Biochemist: The target is a putative beta-lactamase-inhibitor-like PepSY-like domain-containing protein from Bacteroidota.

Target sequence: MKDIFQHQQKFKIYIMKKLALIGMIALGFGTTTLSAQKKGKTEDVPAAVKAAFAKKFPGVTAKWENEHGKYEANFDQGKHETSALYNADGTLEETEMEIPVSQLPKAASDYILKNNLGKIKEVSMITKADGKVEYEAEVKSGDAMFTANGQFIKIVKD

Starting minibinder: NKLLEMAKKILEDTKKADDDLDEVWQPIVQFYSAVRDDKSASPEVHRLAYQAFQTVLQGPGQKGKLISVFEQLVEALKQ

The two are predicted to dock like this:
Amino acid sequence: MKDIFQHQQKFKIYIMKKLALIGMIALGFGTTTLSAQKKGKTEDVPAAVKAAFAKKFPGVTAKWENEHGKYEANFDQGKHETSALYNADGTLEETEMEIPVSQLPKAASDYILKNNLGKIKEVSMITKADGKVEYEAEVKSGDAMFTANGQFIKIVKD
Amino acid sequence: NKLLEMAKKILEDTKKADDDLDEVWQPIVQFYSAVRDDKSASPEVHRLAYQAFQTVLQGPGQKGKLISVFEQLVEALKQ
């Protein structure tokens, strides 16, 4: 039970980092609110978002989180912890699925080794709104991003 | 045809794969990505590639469906 909770917290941290970066750029507010309101509660999920989720993931019960007008569904897909990030109008921005390190493309793992990025802690597959697939590998210096073919894109740092 | 050769190999490997389908995950995701990047592929190939991608994500129990989808992909790509 605690292992599941810790695992979901790591998953949440990645998406929260993405949202926090966007917020810092967009507002100049600095929004002190990277510590955004404590909003573990999901009663305010828009009907359009609930409908889009139910259509794409029929029969799935998700735990919802809200941050800065975006809505994250956290759920399991088979053995894989999965999240789906929605805009308020119900458009899906991306899904993220945790996968075994062995399913990271070889070209990506070779890049990490060649560039001394350290041990791979966690791997996720990200499906973008347009269906494009990327891989994320958590390493010591941040999140290394790769194309579906394992070509390096960037490192996302804290 | 590069997509055809990929589909044939994936079909063969899927028939031999364990039920969890871990060994064919990357080849199928790469095939799907290659089809997405190929605007000359027919609508049927695009539809089947997306179906294969969704099916492998579901994991255990999907081997028979994947075999059927890739059999159809091989036929569609020969044309």
């Amino acid at each position: 039970m605690k292992d599941i909770f810790q695992h979901q917290q790591k998953f949440k941290i990645y998406i929260m980092k993405k949202l926090a970066l966007i917020g810092m750029i967009a507002l100049g507010f600095g929004t002190t609110t990277l510590s955004a309101q404590k909003k573990g509660k999901t009663e305010d999920v828009p009907a359009a978002v609930k409908a889009a989720f139910a259509k794409k993931f029929p029969g799935v019960t998700a735990k919802w989180e809200n941050e800065h007008g975006k809505y994250e569904a956290n759920f399991d897909q088979g053995k894989h912890e999965t999240s789906a990030l929605y805009n308020a109008d119900g458009t899906l921005e991306e899904t993220e699925m945790e996968i075994p390190v062995s399913q990271l493309p070889k070209a990506a793992s070779d890049y990490i080794l060649k560039n001394n990025l350290g041990k791979i802690k966690e791997v996720s597959m990200i499906t973008k709104a347009d269906g494009k697939v990327e891989y994320e590998a958590e390493v010591k210096s941040g999140d290394a991003m790769f194309t579906a073919n394992g070509q390096f894109i960037k490192i996302v740092k804290d | 045809n590069k997509l055809l050769e990929m589909a044939k190999k994936i079909l063969e490997d899927t028939k031999k794969a364990d039920d969890d389908l871990d060994e064919v995950w990357q080849p199928i995701v790469q095939f799907y990505s290659a089809v997405r990047d190929d605007k000359s592929a027919s609508p049927e190939v695009h539809r089947l590639a997306y179906q294969a991608f969704q099916t492998v994500l579901q994991g255990p129990g999907q081997k028979g469906k994947l075999i059927s989808v890739f059999e159809q992909l091989v036929e569609a790509l020969k044309q």

Structural biologist: All structures and binding effects here are computed predictions that experiments would have to confirm.

Biochemist: The first candidate changes the binder's glutamine 30 to valine, arginine 36 to histidine and tyrosine 50 to glutamate. What happens?

Structural biologist: Predicted affinity is far lower, with no reliable placement on the target. Originally, binder Arg36 makes a salt bridge and a hydrogen bond to target Asp130, while Gln30 and Tyr50 only graze the target. A shorter, mostly neutral histidine probably loses that bridge, but the edits' effects cannot be separated.

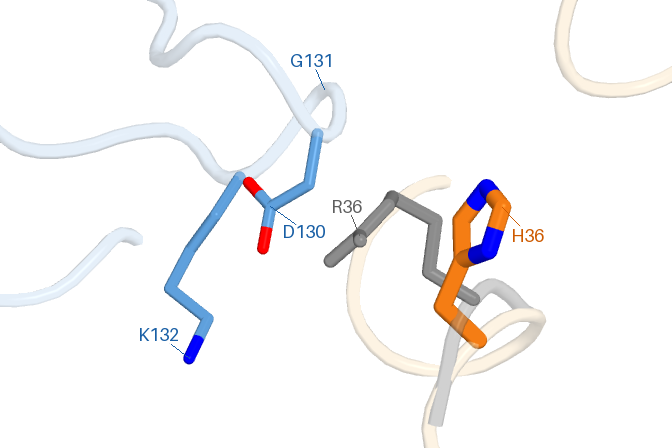
Arginine 36 to histidine, overlaid on the earlier pose near target Asp130, Gly131 and Lys132, with the old side chain gray, the new orange and target residues blue. Each close-up shows one of several predicted models, with close polar atoms joined by dashes; the discussion ignores those that don't recur across predictions.

Biochemist: What about aspartate 22 to serine, tryptophan 25 to lysine and tyrosine 50 to glutamate?

Structural biologist: This candidate is much less likely to bind, by the model, and has no dependable pose. In the starting binder, Asp22 hydrogen-bonds to target Gln103, and Trp25 rests against target Met97, Ile99, Gln103 and Met125. A charged lysine may suit that largely hydrophobic patch poorly, though the other edits could contribute.

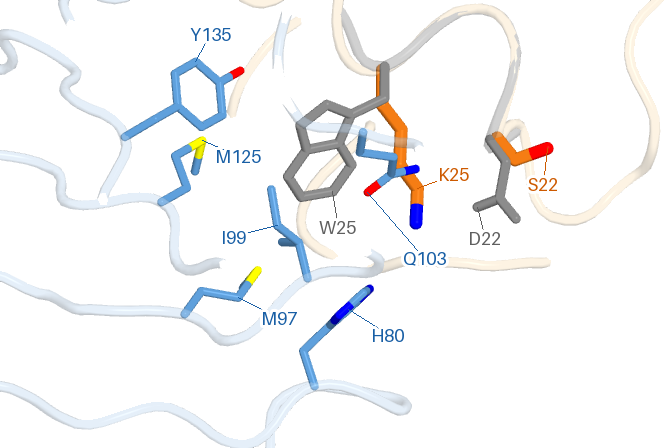
Tryptophan 25 to lysine and aspartate 22 to serine, overlaid on the earlier pose near target Met97, Ile99 and Gln103.

Biochemist: And phenylalanine 53 to proline?

Structural biologist: It is expected to be a far weaker binder, and no convincing complex emerges. Phe53, in the binder's third helix, lies against Met125, Thr127 and Val133 on the target's strands. Proline removes the ring and may also distort the helix.

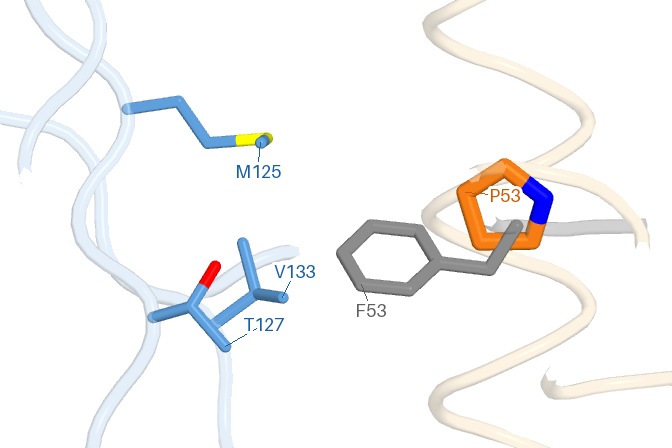
Phenylalanine 53 to proline, overlaid on the earlier pose beside target Met125, Thr127 and Val133.

Biochemist: How does phenylalanine 53 to valine fare?

Structural biologist: Predicted affinity is again far lower, and the pose is uncertain. Valine is hydrophobic but short, so it probably cannot cover the surface the ring does. Its branching also suits helices less well.

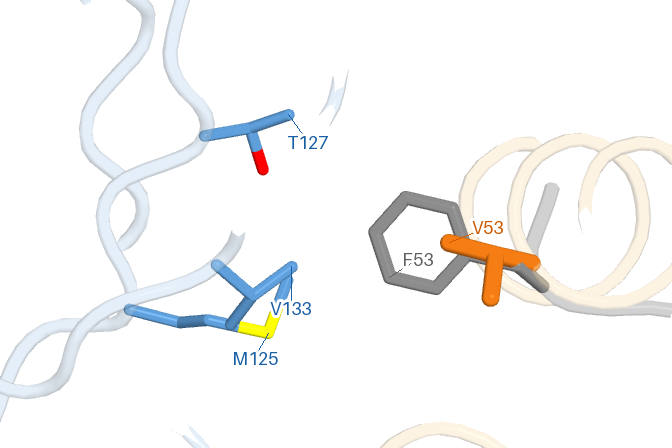
Phenylalanine 53 to valine, with target Met125, Thr127 and Val133.

Biochemist: Suppose we combine glutamine 26 to isoleucine, tyrosine 32 to phenylalanine and phenylalanine 53 to valine.

Structural biologist: The model finds binding much less likely and cannot place the binder reliably. Binder Gln26 originally hydrogen-bonds to the backbone of target Ser102, Gln103 and Leu104, and binder Tyr32 to that of target Gly131. Their replacements lack polar groups, but Val53 alone already brings a large drop, so any added cost is unknown.

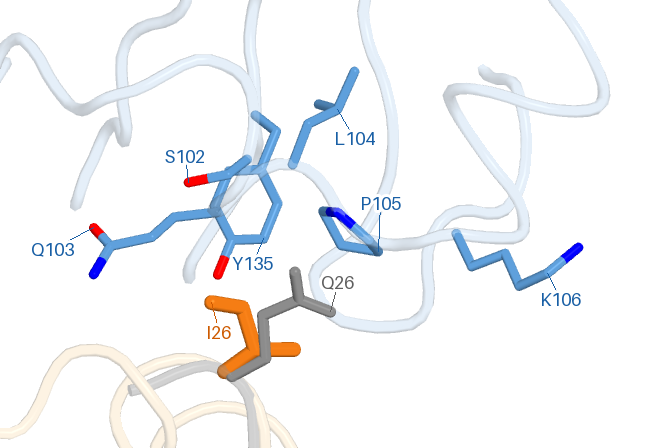
Glutamine 26 to isoleucine, overlaid on the earlier pose near target Ser102, Gln103, Leu104 and Pro105.

Biochemist: What does phenylalanine 53 to tyrosine do?

Structural biologist: A much weaker binder is expected. Tyrosine still meets target Met125, Thr127 and Val133, and even adds a hydrogen bond to Thr127, so the contacts do not explain the loss. Perhaps taking the hydroxyl out of water costs more than the bond repays.

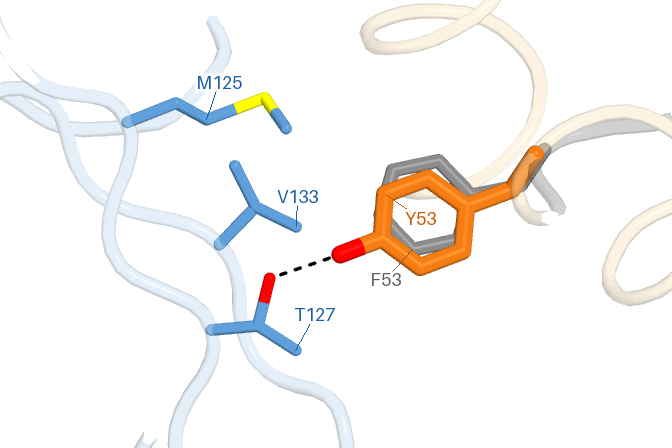
Phenylalanine 53 to tyrosine, beside target Met125, Thr127 and Val133.

Biochemist: And leucine 57 to lysine?

Structural biologist: Predicted affinity is higher, and this becomes the working design. Both side chains lie against target Met97 and Met125, leaving the reason unclear. Lysine's carbon chain may preserve the packing while its charged tip reaches water.

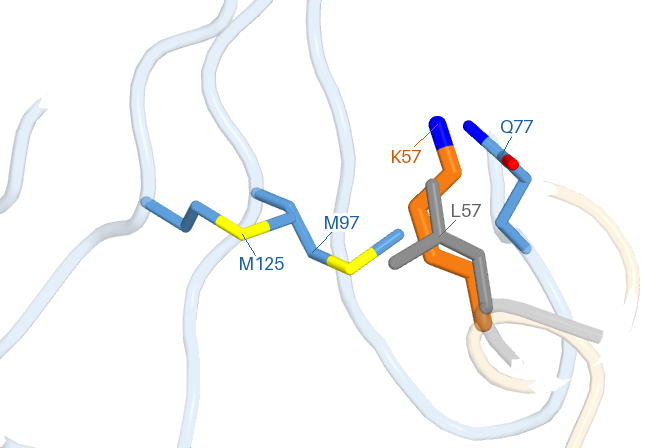
Leucine 57 to lysine, with target Gln77, Met97 and Met125.

Biochemist: What comes of isoleucine 28 to threonine?

Structural biologist: Predicted affinity is essentially unchanged, so Ile28 stays. This position is in the binder's second helix, but neither side chain makes lasting contact with the target.

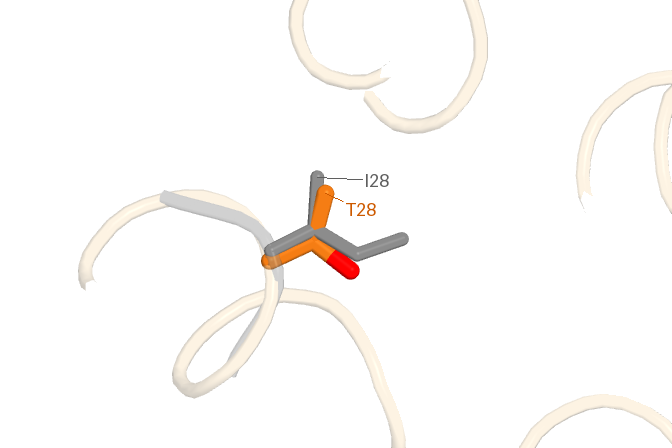
Isoleucine 28 to threonine, with no target residue close enough to draw.

Biochemist: How about aspartate 22 to lysine, glutamine 30 to valine and lysine 57 to proline?

Structural biologist: Binding is far less likely, by the model, with no trustworthy pose. The working design's Asp22 and Gln30 only brush the target, whereas Lys57 leans on target Met97 and Met125. Proline could disrupt the third helix, although the charge reversal or the valine may also matter.

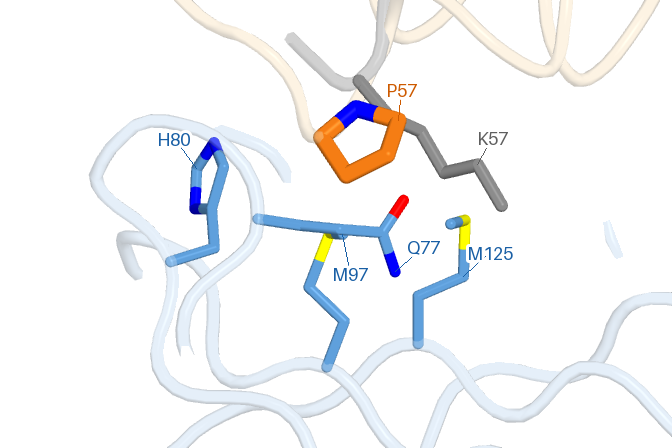
Lysine 57 to proline, overlaid on the earlier pose near target Gln77, His80, Met97 and Met125.

Biochemist: What happens with glutamine 26 to asparagine?

Structural biologist: This is expected to be a stronger binder, so Asn26 joins Lys57 in the working design. Just before the edit, binder Gln26 rests on target Pro105. The shorter asparagine only skims target Gln103, Leu104, Pro105 and Tyr135, which offers no clear explanation for the gain.

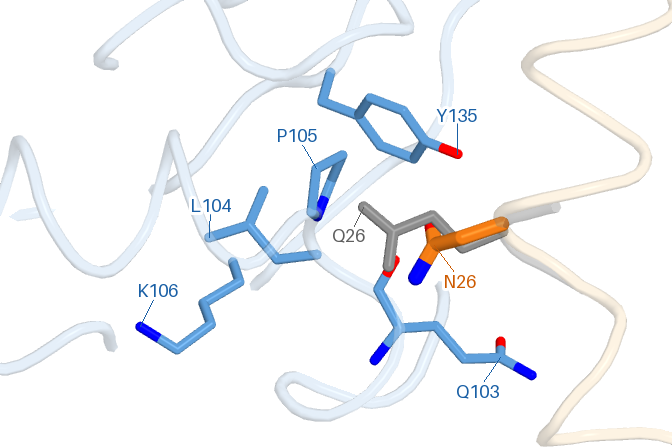
Glutamine 26 to asparagine, with target Gln103, Leu104, Pro105 and Tyr135.

Biochemist: And lysine 57 to leucine in this design?

Structural biologist: Predicted affinity is lower, so Lys57 is kept. Either residue contacts target Met97 and Met125, and the preference for lysine holds with asparagine at binder position 26.

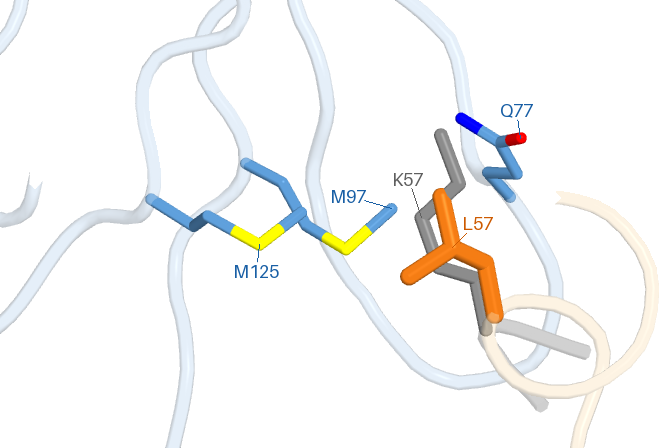
Lysine 57 to leucine, beside target Gln77, Met97 and Met125.

Biochemist: What about tryptophan 25 to leucine, asparagine 26 to glutamine and glutamine 51 to glutamate?

Structural biologist: The candidate is more likely to bind, by the model, and all three edits enter the working design. Binder Trp25 was touching target Ile99, Gln103 and Met125 and hydrogen-bonding to Tyr135. Leucine keeps Ile99 and Gln103, gives up the others and picks up target Met97. Binder Leu25 and Gln26 both hydrogen-bond through their backbones to target Gln103, and Gln26 sits against target Pro105.

Nearby, binder Asp22 gains a hydrogen bond to target His80 and contact with Pro100, and now bonds to Gln103 through its backbone instead. Binder position 51 makes no persistent contact before or after. The smaller leucine may let the helix settle differently, but no single edit can take the credit.

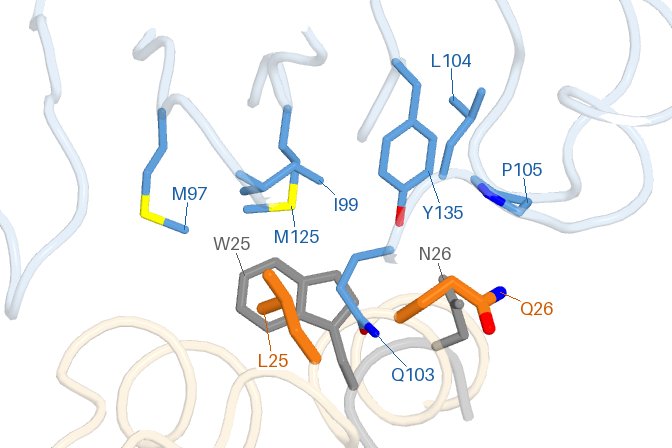
Tryptophan 25 to leucine and asparagine 26 to glutamine, with target Met97, Ile99, Gln103 and Pro105.

Biochemist: How does lysine 57 to leucine fare against that working design?

Structural biologist: It is expected to be a weaker binder, and lysine stays. Contact with target Met97 and Met125 survives, but neighbouring binder Gln58 loses its hydrogen bond to target Gln77. Lysine may help position that neighbour, at least in this design.

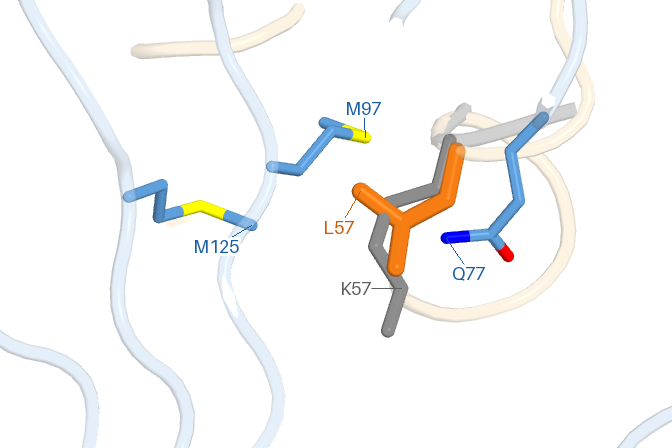
Lysine 57 to leucine, with target Gln77, Met97 and Met125.

Biochemist: And aspartate 22 to asparagine, tyrosine 32 to arginine and lysine 57 to asparagine?

Structural biologist: Predicted affinity is far lower, and no credible complex emerges. In the working design, Asp22 forms a salt bridge with target Lys79, which neutral asparagine cannot make. Binder Tyr32 lies against target Gly131 and Val133, and Lys57 against the target's methionines. Losing the charge, the ring or the long chain could each contribute.

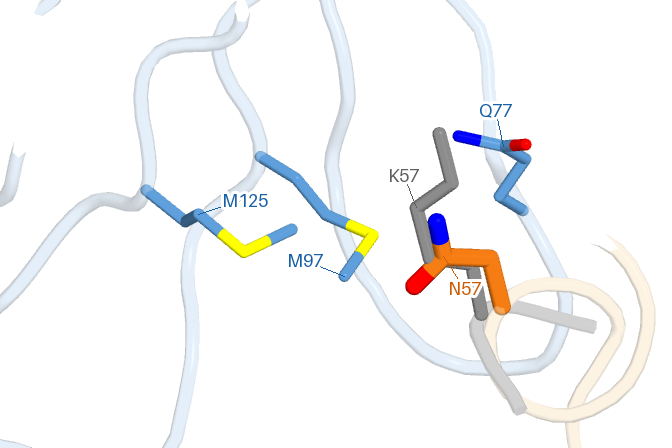
Lysine 57 to asparagine, overlaid on the earlier pose near target Gln77, Met97 and Met125.

Biochemist: What follows from glutamate 23 to glycine, leucine 25 to phenylalanine and lysine 57 to leucine?

Structural biologist: The model makes this one less likely to bind. Binder position 23 loses a glancing contact with target Gln103, Phe25 adds target Met125, and position 57 keeps its partners. Meanwhile, binder Asp22 loses its hold on target His80 and Pro100, and the backbone of binder Gln26 loses its bond to target Gln103. Leu57 is unfavourable alone, but the other edits may add to the loss.

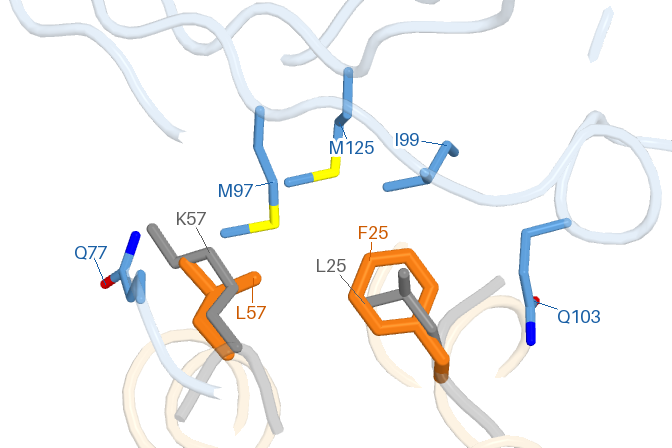
Leucine 25 to phenylalanine and lysine 57 to leucine, with target Met97, Ile99, Gln103 and Met125.

Biochemist: And leucine 25 to phenylalanine by itself?

Structural biologist: Predicted affinity is lower, so Leu25 remains. The ring keeps leucine's packing partners and reaches target Met125, but its backbone no longer bonds to target Gln103. The same contacts of binder Asp22 and Gln26 disappear, so this edit alone suffices to remove them. Its bulk may hold that end of the helix away from the target.

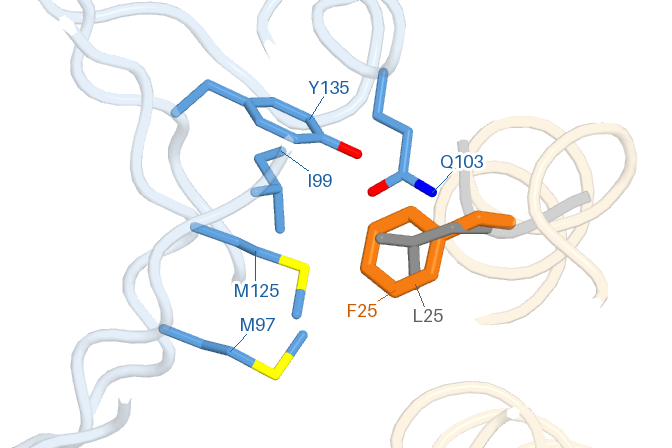
Leucine 25 to phenylalanine, with target Met97, Ile99, Gln103 and Met125.

Biochemist: What does glutamate 23 to glutamine do?

Structural biologist: It is about as likely to bind, by the model, and Glu23 stays. Both residues only graze target Gln103, so the charge seems to matter little.

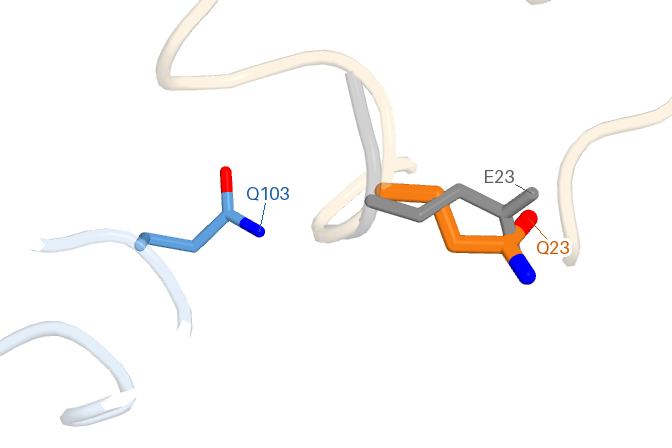
Glutamate 23 to glutamine, beside target Gln103.

Biochemist: Which design comes out best overall?

Structural biologist: It is the working design carrying tryptophan 25 to leucine, glutamine 51 to glutamate and leucine 57 to lysine. It has a confidently modelled interface and is expected to be a far stronger binder than the start.

Final sequence: NKLLEMAKKILEDTKKADDDLDEVLQPIVQFYSAVRDDKSASPEVHRLAYEAFQTVKQGPGQKGKLISVFEQLVEALKQ

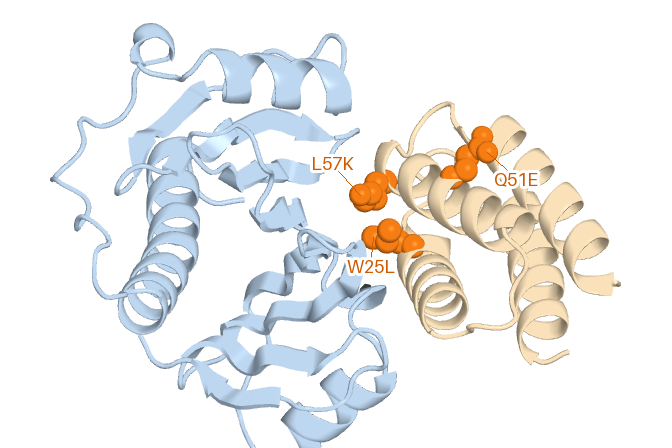
The whole final complex, with the target pale blue, the binder pale orange and side chains that differ from the start as orange spheres.

Biochemist: So what does this target want from a binder?

Structural biologist: The predictions favor well-fitted hydrophobic side chains over the target's strands. Binder Phe53 and Val29 cover target Met125 and Val133, while binder Leu25 meets target Met97 and Ile99. At binder position 57, lysine is consistently preferred to leucine, even beside methionines.

Polar contacts surround that patch, though their individual worth is not isolated. Binder Asp20 and Asp22 pair with target Lys79, and binder Gln58 bonds to target Gln77. Binder Tyr32 and Arg36 bond to the target backbone at Gly131 and Asp130, respectively. Target Gln103 engages the binder backbone at 22, 25 and 26. An amide side chain suits position 26: asparagine is preferred alongside Trp25, while the best design has glutamine.

The predictions argue against proline, valine or tyrosine at 53, phenylalanine in place of Leu25, and combined edits that strip away the surrounding polar groups. They favor side chains that fit while preserving their neighbours' contacts, since an extra contact can still come with lower predicted affinity.